# Side-chain edits in a minibinder against a Burkholderiales FeS cluster biogenesis domain-containing protein

Target sequence: MITVTPAAARQILIAAEQAGMEEPLLRIAARFDDDTDELEIGMGFDDRREQDEEIRSEGVILLVSPTSRVPLEGTVLDYVETAPDEFRFVFGRDPQHED

Starting minibinder: MRRRRRSRYIVYVYVEYEVERDGRRETYTEEAVRVAYDEEEVRRVIAEFRTAFLELFAELKARRMFLYFRIRRLR

A model of the two together, with the target as the first chain:
């Protein structure tokens, strides 16, 4: 399953609160990109849909459609320092999952 | 450009958002286009937009907003 780190969750929850959201519903959607041979992952604040899987992680409610569930297995959303004083959201793999 | 550059990718950045005005809900899609010279730069561009997304969401006062990408390899 997909999860978020505490650092990423803190930034997401701050943004949801500033926007006045009642619930921090974050949609993660994945599709394979033939040109890069990599998974493209979209994200955003969205409404629930009937077919979504809901995953609670660090106070964030992740919404995942059926087509994104398998591609997102073992994925972790983190918020990390990628350069001095530059922090970015990144998607990586859970260390517990097979390489 | 005056000098030939080794752009290898076009990154299309899409933001779909919904706002509510006067009791009506309106959906918009905005597009930004970036060029990138290698896959590392593609990842950097994407990460920058993902981070900027949160500030934009609050500024637009959107009910929902979804960020996604399309990448085209050149040559």
């Amino acid at each position: 399953m997909i999860t978020v780190t505490p650092a990423a969750a803190r930034q997401i929850l701050i943004a949801a609160e500033q926007a006045g959201m009642e619930e921090p519903l974050l949609r993660i959607a994945a599709r394979f990109d033939d040109d890069t041979d990599e998974l493209e992952i979209g994200m955003g604040f969205d409404d629930r849909r009937e077919q979504d899987e809901e995953i609670r992680s660090e106070g964030v409610i992740l919404l995942v459609s059926p087509t994104s569930r398998v591609p997102l297995e073992g994925t972790v959303l983190d918020y990390v320092e990628t350069a001095p004083d530059e922090f970015r959201f990144v998607f990586g793999r859970d260390p517990q999952h097979e390489d | 450009m005056r000098r030939r550059r080794r752009s290898r990718y076009i990154v299309y950045v899409y933001v779909e958002y919904e706002v509510e005005r006067d009791g009506r809900r309106e959906t918009y899609t905005e597009e930004a286009v970036r060029v990138a010279y290698d896959e590392e730069e593609v990842r950097r561009v994407i990460a920058e937009f993902r981070t900027a997304f949160l500030e934009l969401f609050a500024e637009l006062k959107a009910r929902r907003m979804f960020l996604y990408f399309r990448i085209r390899r050149l040559r």

All structures and outcomes described here are computational predictions rather than measurements.

## R44->D

The edit R44->D, in the binder's first helix, is predicted to be neutral. The arginine makes no consistent contact, whereas aspartate forms a salt bridge with target R88. Binder E48 loses its own bridge to R88, so one ion pair may simply replace another.

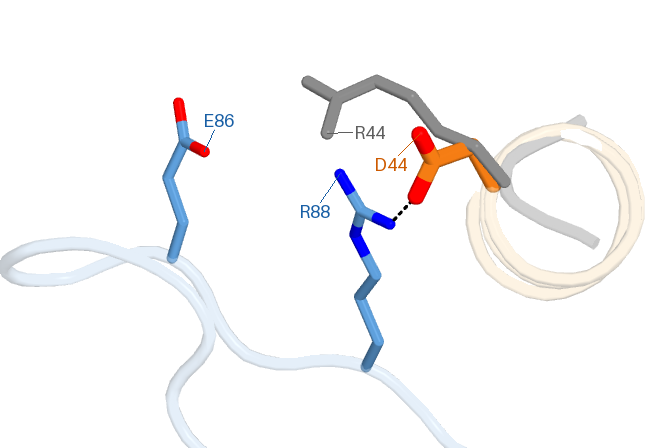
R44->D near target E86 and R88, with the old side chain gray, the new one orange and target residues blue. These views use one predicted model apiece and draw its polar contacts as dashes; the description keeps to bonds found in a majority of the models.

## I71->K

In the binder's third strand, I71->K leaves predicted binding essentially unchanged. Lysine retains the isoleucine's contact with target T36 and adds a salt bridge to target E38, whose benefit may be offset by the cost of desolvating the charges.

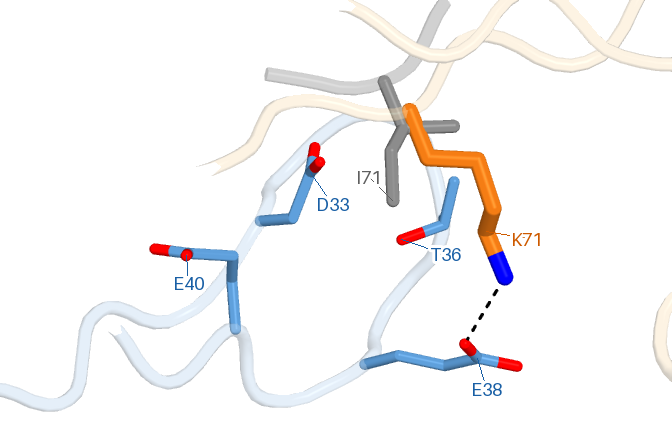
I71->K with target D33, T36, E38 and E40.

## R73->K

The mutant R73->K scores about the same as the working design, still the starting sequence. This third-strand arginine lies against target D35 and makes a backbone hydrogen bond to it. Lysine holds neither contact, suggesting that they contribute little.

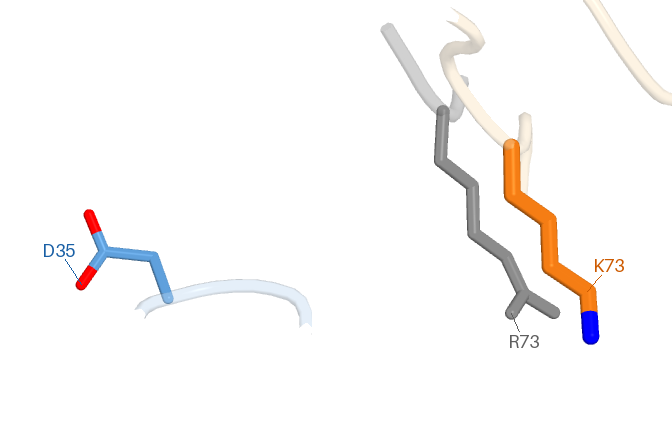
R73->K beside target D35.

## F57->Y

F57->Y, in the first helix, is predicted to be deleterious. Both rings contact target A19, M21 and F45, so the contacts alone do not explain the loss. The added hydroxyl may be poorly suited to this nonpolar patch.

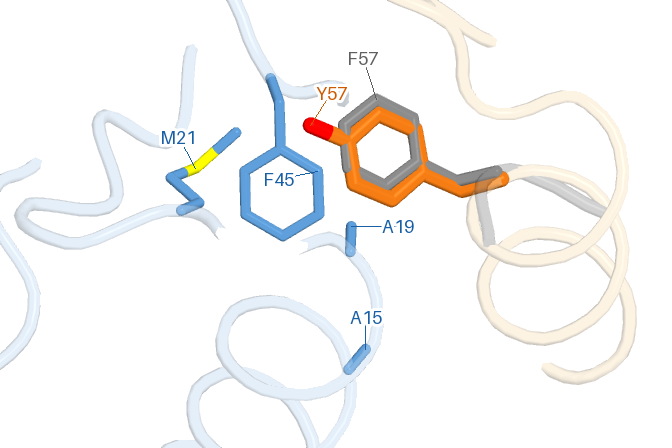
F57->Y with target A15, A19, M21 and F45.

## L54->F

The helix edit L54->F is predicted to stabilize the complex. Leucine touches target Q11, A15, F45 and F89; phenylalanine gives up Q11 but also reaches I12, L26 and M43. The larger ring probably fills this hydrophobic pocket more completely. This mutant becomes the working design.

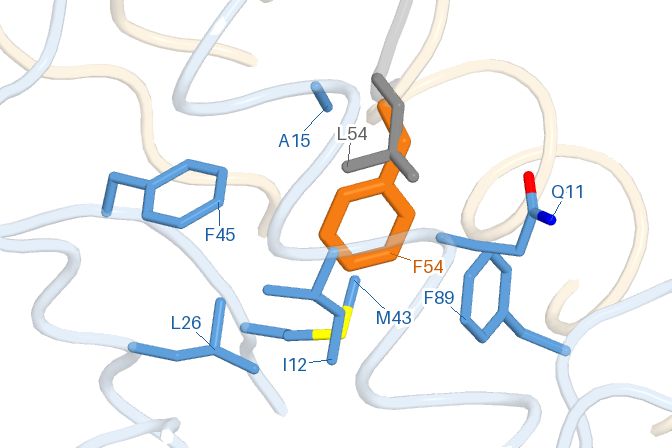
L54->F among target Q11, I12, A15, L26, M43, F45 and F89.

## M65->G/F66->M

The third-strand double mutant M65->G/F66->M is superior by the score. Glycine preserves the backbone hydrogen bond to target F45. Methionine keeps the phenylalanine's contacts with target R27, M43 and G44 and exchanges G42 for D46, while binder Y68 now meets G42. A flexible side chain may fit better across the target strand, but neither edit can be credited alone. Both are carried forward.

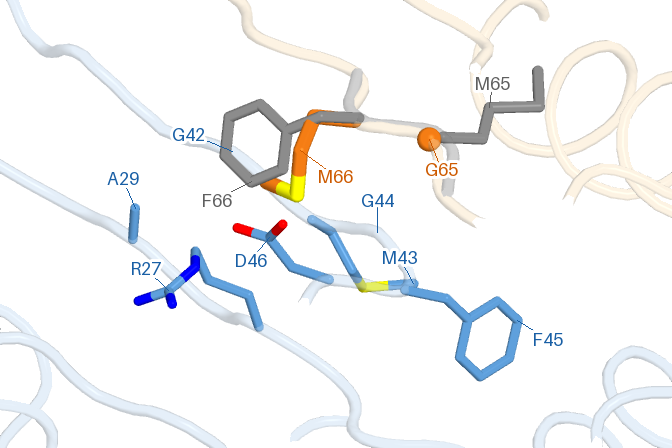
M65->G/F66->M with target R27, A29 and G42 through D46.

## L67->D/R72->Q

L67->D/R72->Q, in the same strand, is predicted to be strongly deleterious. In the working design, L67 pairs with the backbone of target M43 and R72 rests against target E38. The mutant cannot be placed reliably on the target. Aspartate favors strands poorly and might disrupt the pairing, although the loss of arginine could also matter.

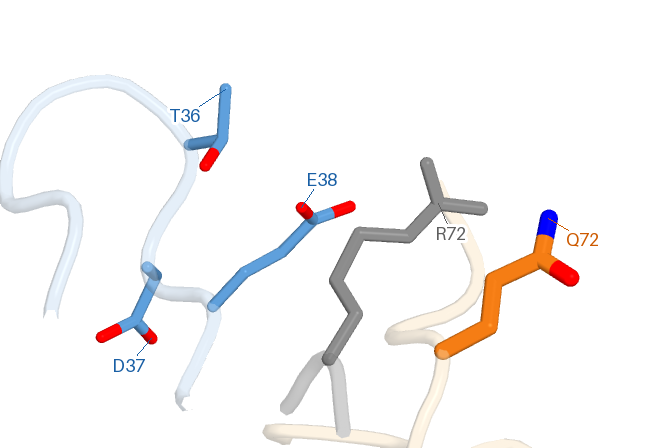
R72->Q, laid onto the earlier design's pose, with target T36, D37 and E38.

## K61->R

No appreciable change is predicted for K61->R, in the binder loop after the first helix. Arginine keeps the lysine's hydrogen bond to the backbone of target Q18 but loses contact with target A19. Either long, basic side chain appears adequate, and lysine stays.

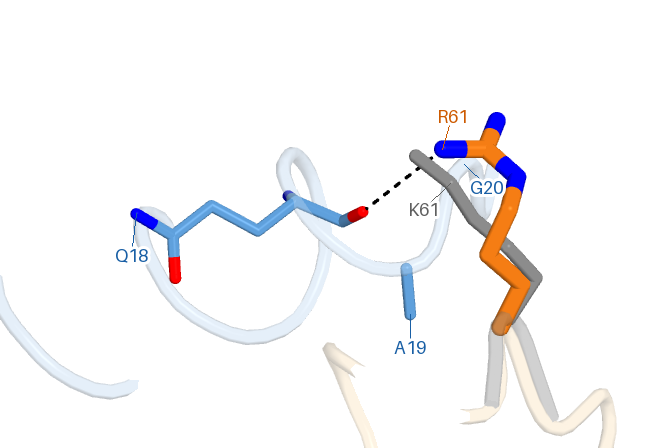
K61->R near target Q18, A19 and G20.

## R63->W

With R63->W, at the start of the third strand, the binder is predicted to bind much worse. Arginine forms a salt bridge with target D47, whereas tryptophan only grazes target M21. The neighboring bridge from binder R64 to target D46 also disappears, suggesting that this acidic loop favors positively charged partners.

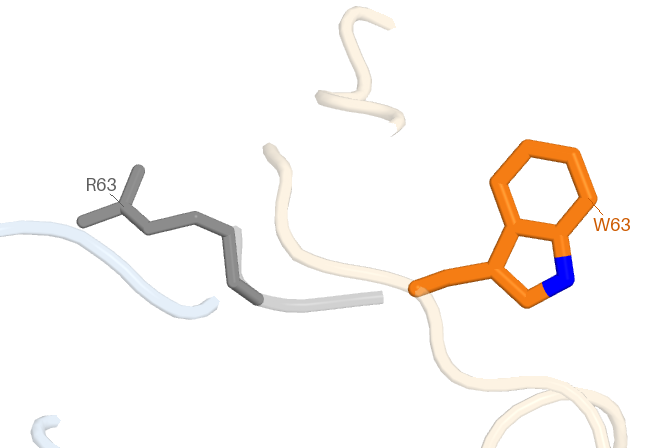
R63->W, with the old binder laid onto the new pose and no target residue near enough to draw.

## R2->N

The edit R2->N is predicted to be neutral. Neither side chain engages the target consistently from the binder's N-terminal loop, so this charge seems dispensable.

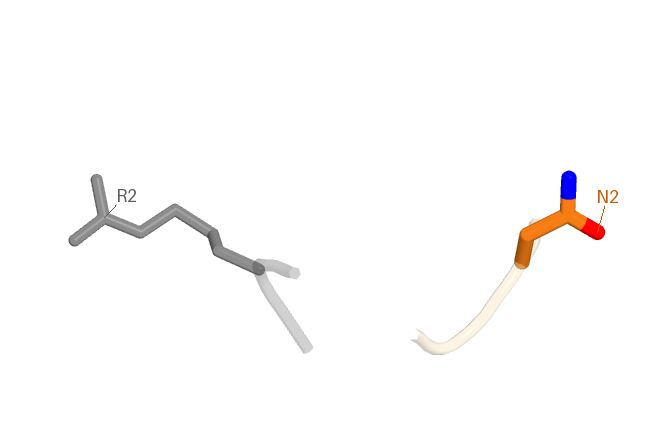
R2->N, with the old binder laid onto the new pose and no target residue within drawing range.

## R44->Q

R44->Q makes little difference to the score. Arginine and glutamine both merely brush target R88. Together with the aspartate mutant, this suggests that the helix position is largely indifferent to charge.

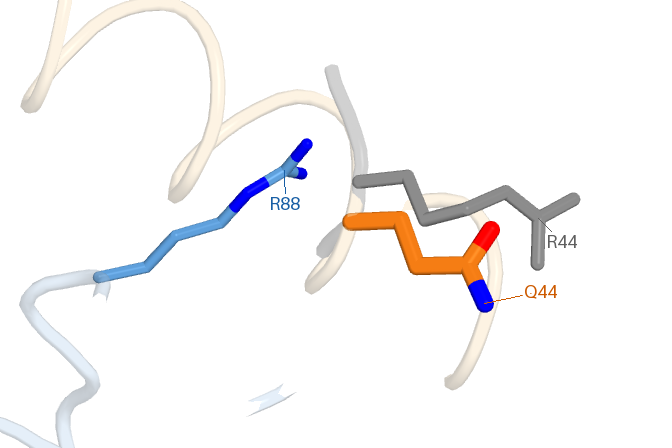
R44->Q beside target R88.

## M66->A

Shortening the third-strand methionine by M66->A is predicted to destabilize the complex. Methionine spans target R27, M43, G44 and D46, while alanine keeps only faint contact with M43 and G44. Binder R63 also loses its bridge to target D47. The site apparently needs a side chain long enough to cover the target strand, and methionine is retained.

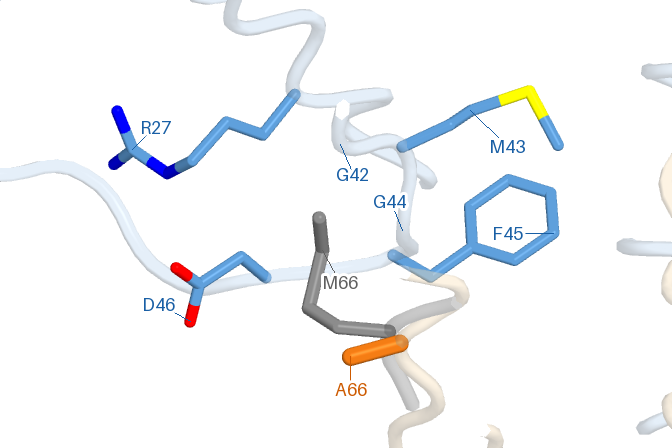
M66->A with target R27 and G42 through D46.

## T51->E/G65->F

The mutant T51->E/G65->F is inferior by the score. In the helix, threonine lightly contacts target F87 and R88; glutamate bridges to R88 but approaches the like charge of target E86. In the strand, phenylalanine maintains the backbone bond to target F45, although binder F54 loses contact with that residue. Charge repulsion, added bulk or both could be responsible.

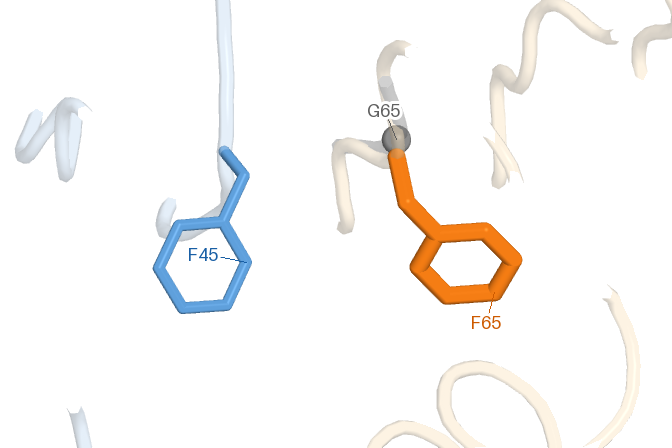
G65->F beside target F45.

## R50->Q/L67->Q

Together, R50->Q/L67->Q are predicted to be neutral. In the helix, arginine lies against target M43, F89 and F91, of which glutamine retains only M43. In the strand, Q67 preserves the backbone bond to target M43. Unless the edits offset each other, neither the arginine's aromatic contacts nor the leucine side chain seems essential.

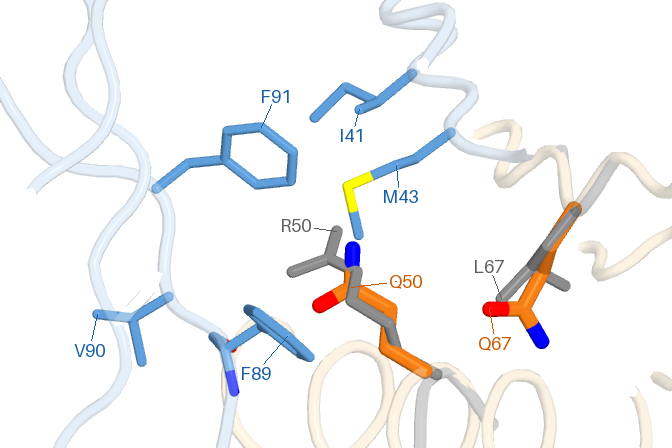
R50->Q/L67->Q with target I41, M43, F89, V90 and F91.

## K61->H

The loop mutant K61->H scores on a par with the working design. Histidine gives up the lysine's hydrogen bond to target Q18 and only skims target Q18, A19 and G20. That bond therefore appears to add little.

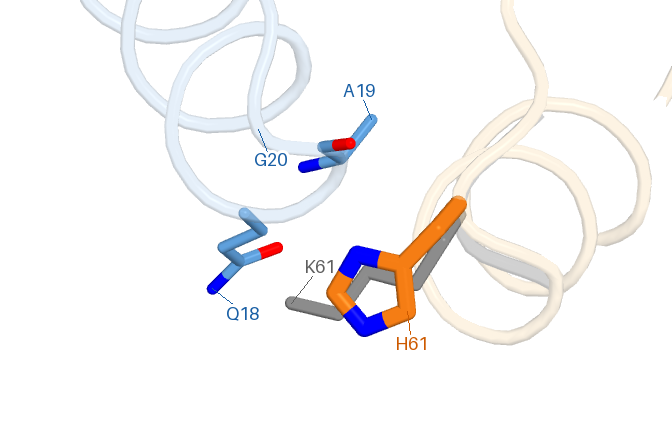
K61->H near target Q18, A19 and G20.

## K61->L/A62->Y

A large loss of binding is predicted for K61->L/A62->Y. Beforehand, K61 contacts target Q18 and A19, and A62 sits just within reach of target A19 and M21; afterward, no dependable binding arrangement emerges. Since histidine is tolerated at 61, the lost hydrogen bond is an unlikely sole cause. Tyrosine may crowd the loop, or leucine may suit it poorly.

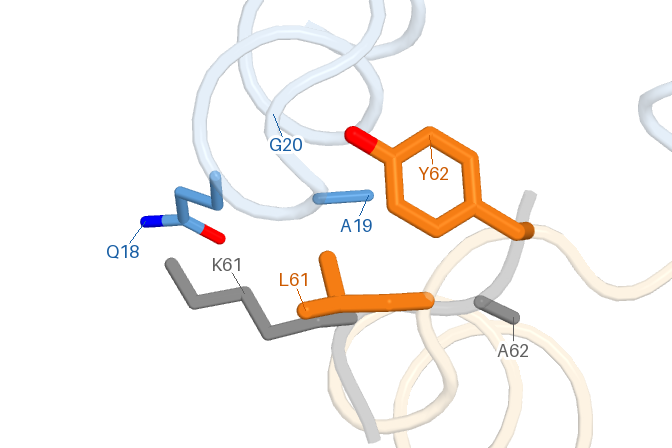
K61->L/A62->Y with target Q18, A19 and G20.

## R50->S

The helix edit R50->S is predicted to be beneficial. Serine only lightly touches target M43, F89 and F91, against which arginine lay, but binder I46 gains contact with target F91 and binder T51 with target R88. A small residue may let the helix settle against this hydrophobic surface, which the still fairly long glutamine might not allow. The edit is kept.

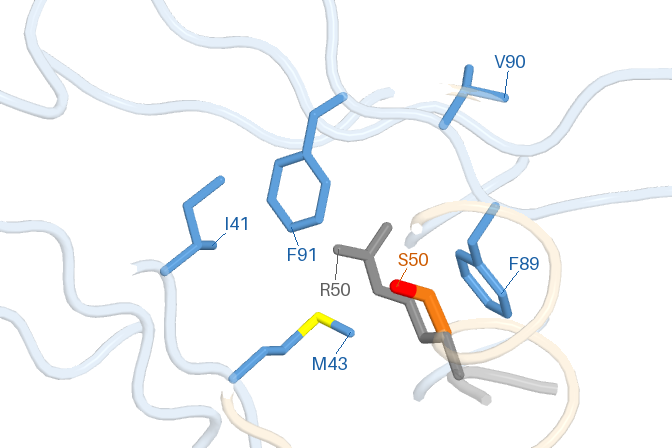
R50->S with target I41, M43, F89, V90 and F91.

## The final design and the target's preferences

The best design combines R50->S/L54->F/M65->G/F66->M. It is predicted to bind far better than the starting minibinder, with a confidently modelled interface.

Final sequence: MRRRRRSRYIVYVYVEYEVERDGRRETYTEEAVRVAYDEEEVRRVIAEFSTAFFELFAELKARRGMLYFRIRRLR

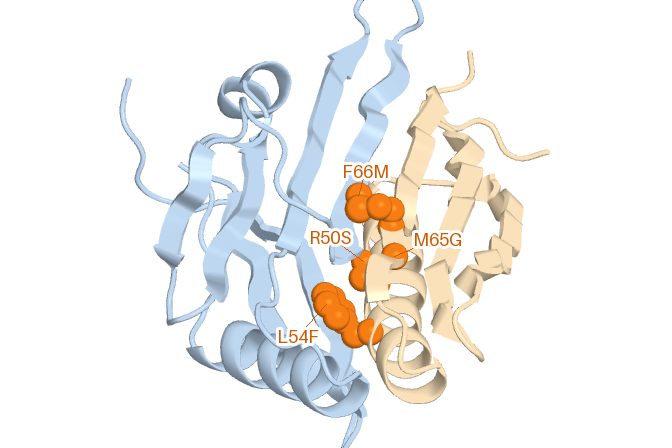
The final complex, with the target pale blue, the binder pale orange and the side chains that differ from the start as orange spheres.

The predictions favor a binder that joins a hydrophobic helix face to a paired strand. On the helix, phenylalanine at 54 fills the pocket formed by target I12, A15, L26, M43, F45 and F89. Phenylalanine is preferred to tyrosine at 57, against target A19, M21 and F45, and a small serine is preferred to arginine at 50.

Along the strand, binder G65, L67, F69 and I71 make backbone hydrogen bonds with target F45, M43, I41 and L39, respectively. Position 66 favors a long nonpolar side chain such as methionine over alanine. Binder R63 and R64 supply positive charge to target D47 and D46, and replacing R63 with tryptophan is heavily penalized.

The predictions also argue against the pairs L67->D/R72->Q, K61->L/A62->Y and T51->E/G65->F, without establishing which member is responsible. New salt bridges from positions 44 and 71 bring no computed gain, whereas the favored edits all appear to adjust how side chains fit around the target's M43 and F45.